# Nanobody swaps against a Pseudoxanthomonas NTF2 family protein

A tyrosine on a strand is the landmark of this site, with charged side chains, a helix and several loops nearby. It belongs to the target, a nuclear transport factor 2 family protein from an unclassified Pseudoxanthomonas.

Target sequence: MNFHVPLLSAMLCLPMVCLAEEAADPVTAASPTVSPAELKASIRARSQAVFDAAFETCNLVALRALVADDMEFYHDKGGVVARSGSEFVGAIEKRCTGQKAPDSYRSRRELVESSQEVYPIPGYGAMEVGTHHFYERRGDGPESLAGVAKFSHVWQQVNGEWKLSRVMSYAHGPAP

Starting nanobody, 112 residues: EVQLVESGGGLVQAGGSLRLSCVASGIDISEDAIAWYRQPPGNERDWVATIKDDQTAYADSVKGRFTVSRDNAKNTLYLQMNSLEPEDTATYYCWDQTYFIWGQGTLVTVSS

This is the structural model for those sequences.
């Protein structure tokens, strides 16, 4: 394989200096290279997209694209809510089915923006923590604040796309 | 220790009535959005009714026949089922939408 035509062995490129290895490194692709403020804004936008799809629009296709296949959801009252992205989307689907009636109970999530903290997880993605509020309404009626909770999210970055990988929801309480 | 426990299922003739109960322990459900779901044999779990405060909503298939209610002093959700039909045969589950907690279910069989 030391011949002038060992291009196949070089193209099979194992430990050699191949550009393909650097391009195929998912750890490097998962590391953020943006400023802390840009990372925080990106994670806030992705978090908002998840909660809009789950609560506002019930867009299950969009939601499924926003969560990791191995997503897990832990809740300090509900226990292990989901052990996969498919199981999580299935739980949201059941909630959405219960909201189809014109006068049904509905809820909306709001991040307390001043509470949001985002930290990179080198080689994987990012960690998000904060406080969020849940508003409730009947049908299209007026909203009222129903509850507050703390959360921790782990976000995985795969080929530039953010996917919700872990959810911890805790310190649930009534509206102040 | 947190759980929802359904009871009151059984065998009933078509046109009959049953009242299901869901007793919560380890949480207070008095201000939660809490619901009944049912799973017919060999089918997926379908929504039946939801209560939040004094507001109720029903699936079209049960409107006028089923009534959801809550006794906050007993931390208990109820489903009154009247004019039962064979298509109401299912395992009935309560679900706390706030905490994502399911009960274990209670079987209702409606014979023709």
């Amino acid at each position: 394989m030391n011949f002038h035509v060992p291009l196949l062995s070089a193209m099979l490129c194992l430990p050699m200096v191949c550009l393909a290895e650097e391009a195929a490194d998912p750890v490097t692709a998962a590391s953020p290279t943006v400023s802390p403020a840009e990372l925080k804004a990106s994670i806030r936008a992705r978090s908002q997209a998840v909660f809009d799809a789950a609560f506002e629009t019930c867009n299950l296709v969009a939601l499924r694209a926003l969560v990791a296949d191995d997503m897990e959801f832990y809740h300090d009252k509900g226990g292990v809510v989901a052990r996969s992205g498919s199981e999580f989307v299935g739980a949201i689907e059941k909630r959405c089915t219960g909201q189809k009636a014109p006068d049904s109970y509905r809820s909306r999530r709001e991040l307390v923006e001043s509470s949001q903290e985002v930290y990179p997880i080198p080689g994987y993605g990012a960690m998000e923590v904060g406080t969020h509020h849940f508003y409730e309404r009947r049908g299209d009626g007026p909203e009222s604040l129903a509850g507050v909770a703390k959360f921790s999210h782990v976000w995985q970055q795969v080929n530039g796309e953010w996917k919700l990988s872990r959810v911890m929801s805790y310190a649930h309480g009534p509206a102040p | 220790e947190v759980q929802l426990v359904e009871s009151g299922g059984g065998l009933v003739q078509a046109g009959g009535s049953l009242r299901l109960s869901c007793v919560a322990s380890g949480i207070d459900i008095s201000e939660d959005a809490i619901a009944w779901y049912r799973q017919p044999p060999g089918n997926e779990r379908d929504w039946v009714a939801t209560i939040k405060d004094d507001q109720t909503a029903y699936a079209d298939s049960v409107k006028g026949r089923f009534t959801v209610s809550r006794d906050n002093a007993k931390n208990t959700l109820y489903l009154q089922m009247n004019s039962l039909e064979p298509e109401d045969t299912a395992t009935y589950y309560c679900w706390d939408q706030t905490y994502f907690i399911w009960g274990q279910g209670t079987l209702v069989t409606v014979s023709s």

Every structure here was modelled, and every verdict on binding is a prediction from those models, not a measurement. Numbering runs sequentially along each chain, without an antibody scheme. Each trial was built on the best design so far, called the working design.

## Trial 1: Q97D

With Q97D, predicted binding improved. The starting nanobody could not be placed reliably, whereas D97 in CDR3 formed a salt bridge with target R95 and a hydrogen bond to target S107. Pairing a carboxylate with that arginine probably helped anchor the loop. This became the working design.

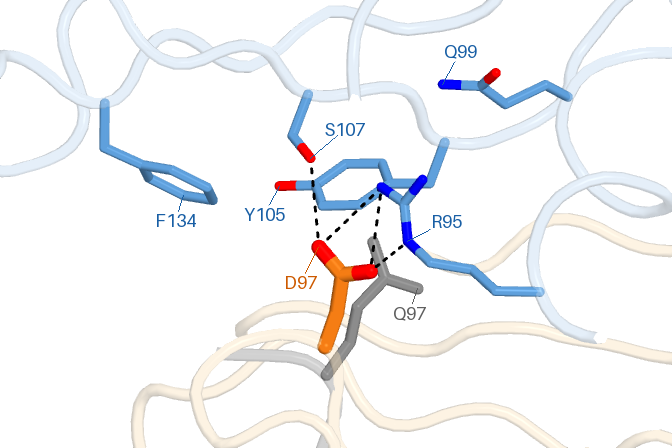
Q97D, with the old side chain gray, the new one orange, and target R95, Q99, Y105, S107 and F134 blue. Each close-up shows one of several predicted models, with close polar atoms joined by dashes; the discussion ignores those that don't recur across predictions.

## Trial 2: T50I

Relative to the working design, T50I was predicted to bind about the same. Threonine and isoleucine, both beta-branched, each rested against target Y105 from this CDR2 position. Changes elsewhere may have cancelled out: binder E44 gained a salt bridge to target K100, for example, while binder D60 approached the like-charged target D103. The swap was not kept.

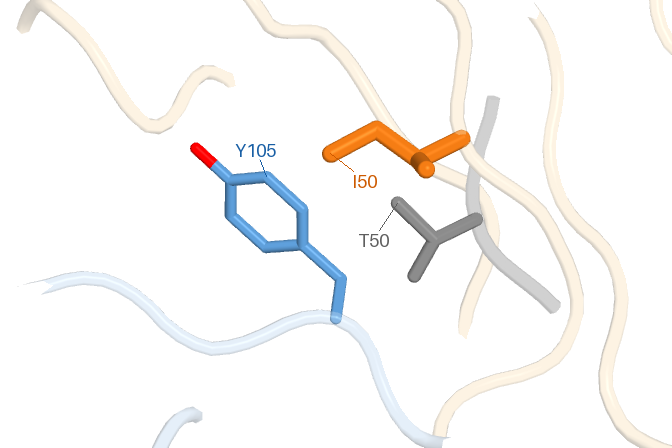
T50I beside target Y105.

## Trial 3: Y58N

Following Y58N, the nanobody was expected to bind about as strongly as before. Either side chain at this CDR2 position only grazed target D103, so the ring apparently contributed little. Y58 stayed.

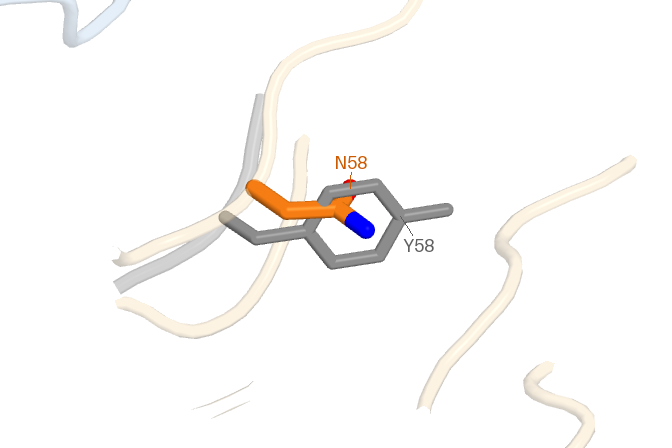
Y58N, with no target residue near enough to draw.

## Trial 4: D97G and F100W

D97G with F100W gave a far worse predicted binder. Previously, D97 had held target R95 and S107, while its CDR3 neighbour F100 nestled against target F55, F73, H75 and V81. The variant had no dependable pose. Lost charge pairing, a floppier loop or the larger ring could each have contributed, and both swaps were dropped.

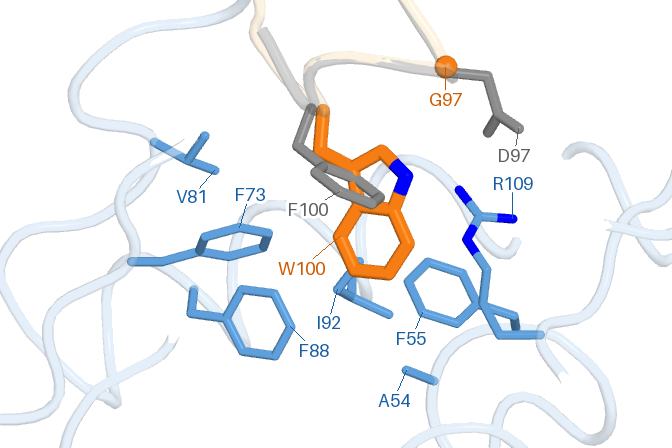
F100W and D97G laid onto the earlier pose, with target residues including F55, F73, V81 and I92.

## Trial 5: Q55Y

Against the working design, Q55Y came out stronger in predicted binding. Glutamine in CDR2 had scarcely reached target R138, but tyrosine lay against both R138 and Y105 of the target. A broad ring suits flat guanidinium and aromatic groups, which plausibly outweighed binder D53 coming near the acidic target E136. Y55 joined D97 in the working design.

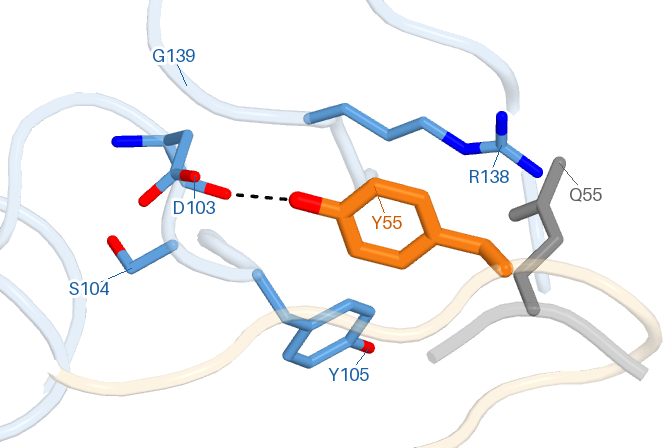
Q55Y with target D103, S104, Y105, R138 and G139.

## Trial 6: F100W

F100W alone made the nanobody a poorer predicted binder than the working design. Tryptophan kept target F55, F73, H75 and V81, and traded target R109 for I92 and R95. In the framework, however, Y37 lost its packing and backbone hydrogen bond with target R95, and W47 left target A101. Accommodating the bigger ring may have cost those contacts, so F100 stayed.

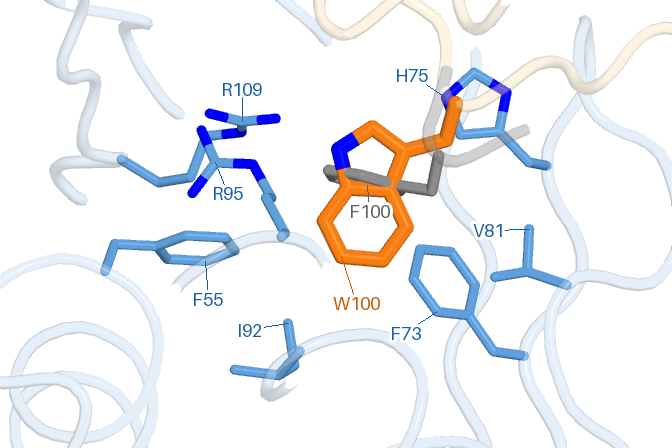
F100W among target F55, F73, H75, V81, I92, R95 and R109.

## Trial 7: A57H and D97W

With A57H and D97W, predicted binding suffered badly. The nanobody adopted a different pose. D97 had engaged target R95, Y105 and S107, whereas W97 lay against target H75, K77 and G78. In CDR2, A57 had brushed target D103 and S104, and H57 found no consistent partner. Losing the salt bridge is a plausible cause, though the swaps were not separated. Neither was kept.

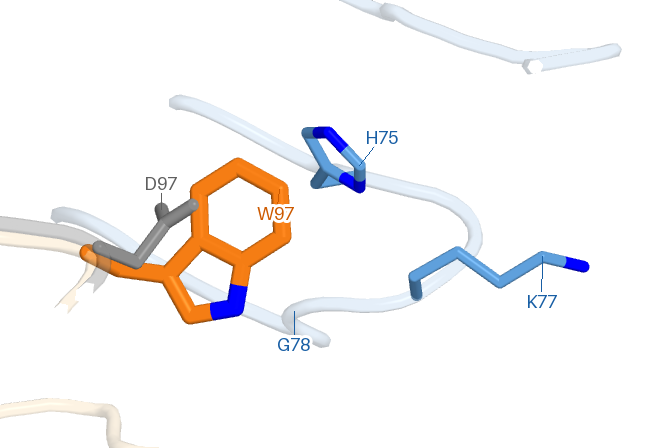
D97W with target H75, K77 and G78, the old binder laid onto the new pose.

## Trial 8: Y55G and D97Q

Relative to the working design, Y55G with D97Q was predicted to bind far worse. No reliable pose emerged. Glycine removed the ring that met target Y105 and R138, and glutamine removed the charge that paired with target R95. Giving up both earlier gains probably left too little to hold the site, and the pair was discarded.

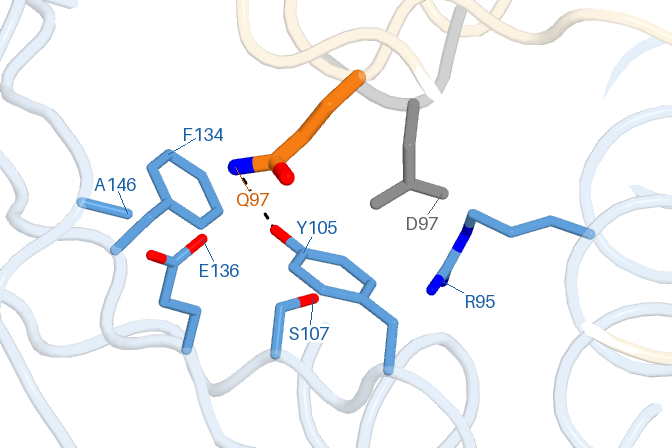
D97Q with target R95, Y105, S107, F134, E136 and A146.

## Trial 9: Y55K and F100N

Following Y55K and F100N, the nanobody was expected to bind much more weakly. Its placement was again uncertain. Lysine replaced a ring with a positive charge where target R138 had been a partner, and small, polar asparagine seems a poor match for target F73 and V81. Either could have hurt, and both aromatics were retained.

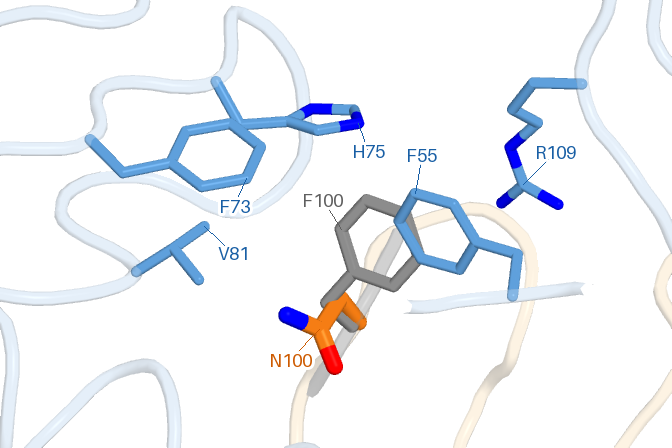
F100N laid onto the earlier pose, with target F55, F73, H75, V81 and R109.

## Trial 10: W95Y

W95Y brought essentially no change in predicted binding. Both rings leaned on target R95 from CDR3, suggesting that the smaller aromatic was sufficient. Binder D97 lost its hydrogen bond to target S107 without evident cost. The working design kept W95.

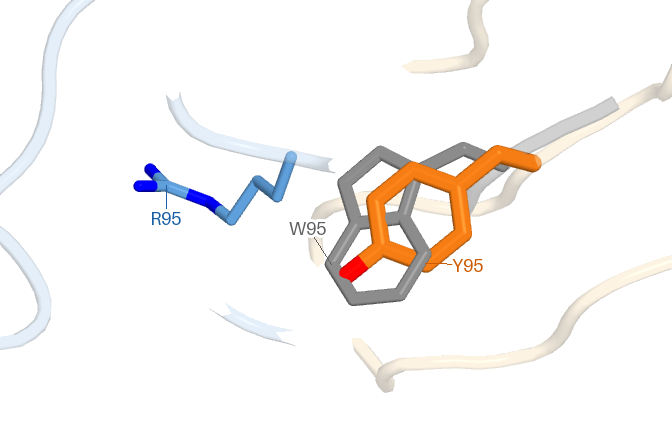
W95Y beside target R95.

## Trial 11: Y55K

Against the working design, Y55K alone was weaker in predicted binding. Where tyrosine had covered target Y105 and R138, lysine made no lasting contact, perhaps because the arginine repelled it. Binder K52 also came off target Y105, and binder W47 lost a backbone hydrogen bond to target T97. A new contact between binder V2 and target G78 did not compensate, and Y55 stayed.

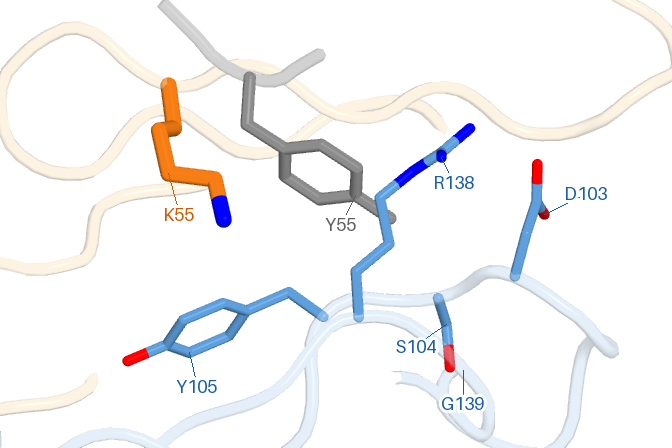
Y55K with target D103, S104, Y105, R138 and G139.

## Trial 12: T50I and T98V

T50I with T98V made the nanobody a poorer predicted binder than the working design. Position 50 still met target Y105. In CDR3, T98 had skimmed target H75 and R109, while V98 made a backbone hydrogen bond to that histidine. These contacts do not explain the decline. T50I had been neutral in an earlier background, which casts suspicion on T98V without proving it. Both were dropped.

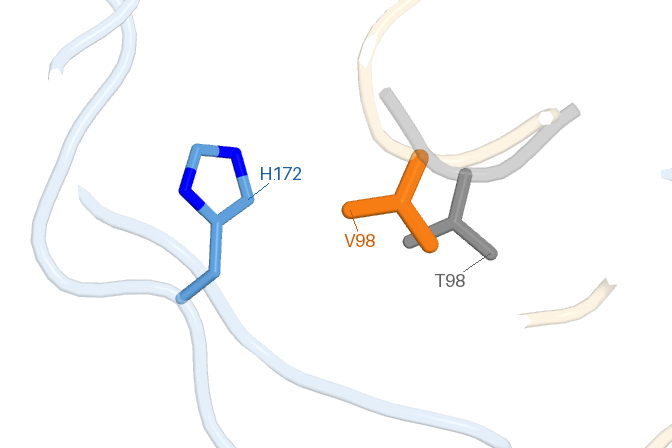
T98V with target H172.

## Trial 13: D97Q and Y99N

With D97Q and Y99N, predicted binding improved greatly. The pose shifted. Q97 still lay against target R95 but gave up the salt bridge and the contacts with target Y105 and S107. Also in CDR3, Y99 had touched target H75, K77 and H172, while N99 kept the first two and added a hydrogen bond between its backbone and that of target G78.

Elsewhere, binder D54 gained a salt bridge with target R138, Y55 bonded to the backbone of target G98, and Y37 moved its hydrogen bond from the backbone of target R95 to that of K94. A smaller residue at 99 and release of the charge pair may together have let the nanobody settle better, but neither swap can be credited alone. Both entered the working design.

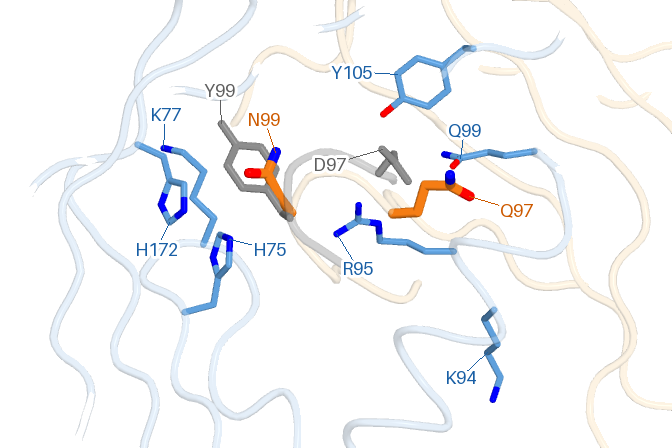
Y99N and D97Q with target residues including H75, K77, K94, R95 and H172.

## Trial 14: Y55K and N99Y

Relative to the new working design, Y55K with N99Y was predicted to bind far worse. Y55 had spanned target G98, D103, S104, Y105 and R138, and N99 had sat along the target loop at K77 and G78. Without them, no trustworthy pose remained. Lysine at 55 had already hurt once, and the restored bulk at 99 may have added to the damage. Neither was kept.

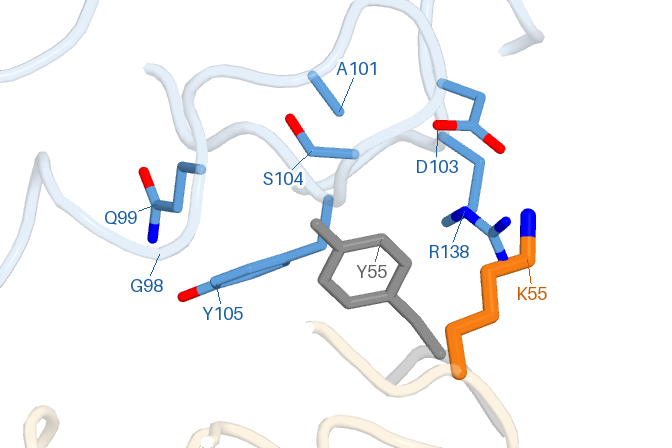
Y55K laid onto the earlier pose, with target residues including G98, D103, Y105 and R138.

## Trial 15: A33L

Following A33L, the nanobody was expected to bind much more weakly. Alanine in CDR1 had sat against target Y105, and leucine reached target E136 as well, as did a new hydrogen bond from binder T98. Yet D54 lost its salt bridge to target R138, Y55 its hydrogen bond to target G98, and W95 its contact with target K94. The extra bulk probably wedged a close fit apart, so A33 stayed.

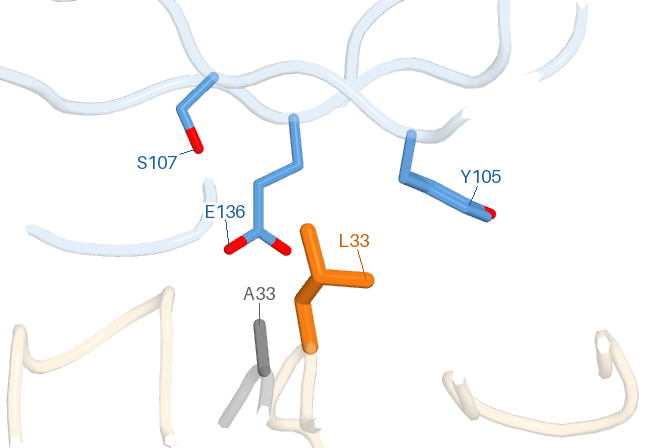
A33L with target Y105, S107 and E136.

## Trial 16: W95Q and F100W

W95Q with F100W gave a worse predicted binder. W95 had rested on target K94 and R95, whose long side chains suit a flat ring, but glutamine held neither. W100 occupied much the same patch as F100, exchanging target A91 for I92. Binder I27 came off target K77, N99 came off target H75, and Y55 lost its bond to target G98. F100W had hurt before, so the share due to W95Q is unclear. Both were dropped.

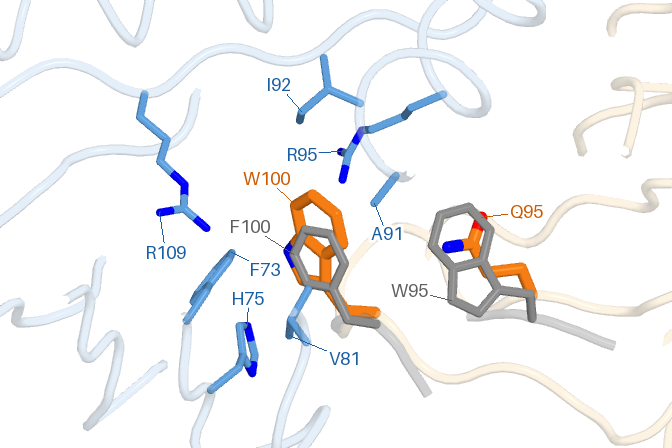
F100W and W95Q with target residues including F73, H75, V81, I92 and R95.

## The resulting design: Q55Y and Y99N

The best design came from trial 13 and was predicted to bind far better than the start. It differed only by Q55Y and Y99N, since position 97 had returned to glutamine.

Final sequence: EVQLVESGGGLVQAGGSLRLSCVASGIDISEDAIAWYRQPPGNERDWVATIKDDYTAYADSVKGRFTVSRDNAKNTLYLQMNSLEPEDTATYYCWDQTNFIWGQGTLVTVSS

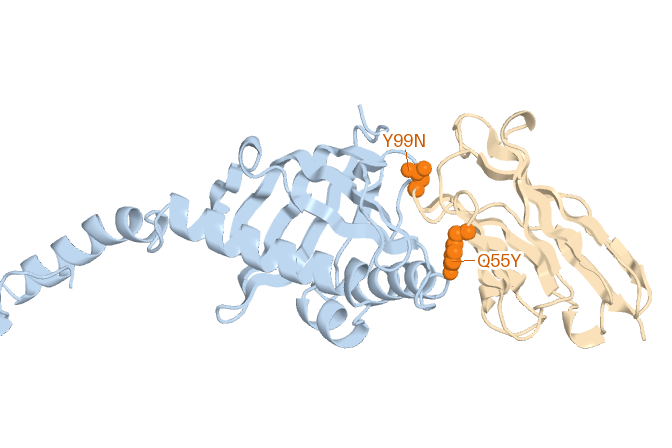
The whole final complex, target pale blue and binder pale orange, with the Q55Y and Y99N side chains as orange spheres.

## What this target wants from a binder

The predictions favored tyrosine at binder position 55 against target Y105 and R138, supported by salt bridges from D54 to target R138 and from K52 to target E136. In CDR3 they favored phenylalanine at 100 against target F73, H75 and V81, and probably an aromatic at 95 along the target helix, which framework Y37, W47 and W102 also contacted. The preference at 97 depended on context: aspartate helped alongside Y99, but glutamine paired with the smaller, polar N99 did best.

They argued against lysine at 55, leucine in place of the small A33, and tryptophan at 100. Those last two swaps each made new local contacts while the binder lost others across the interface, so extra bulk at these positions is best avoided.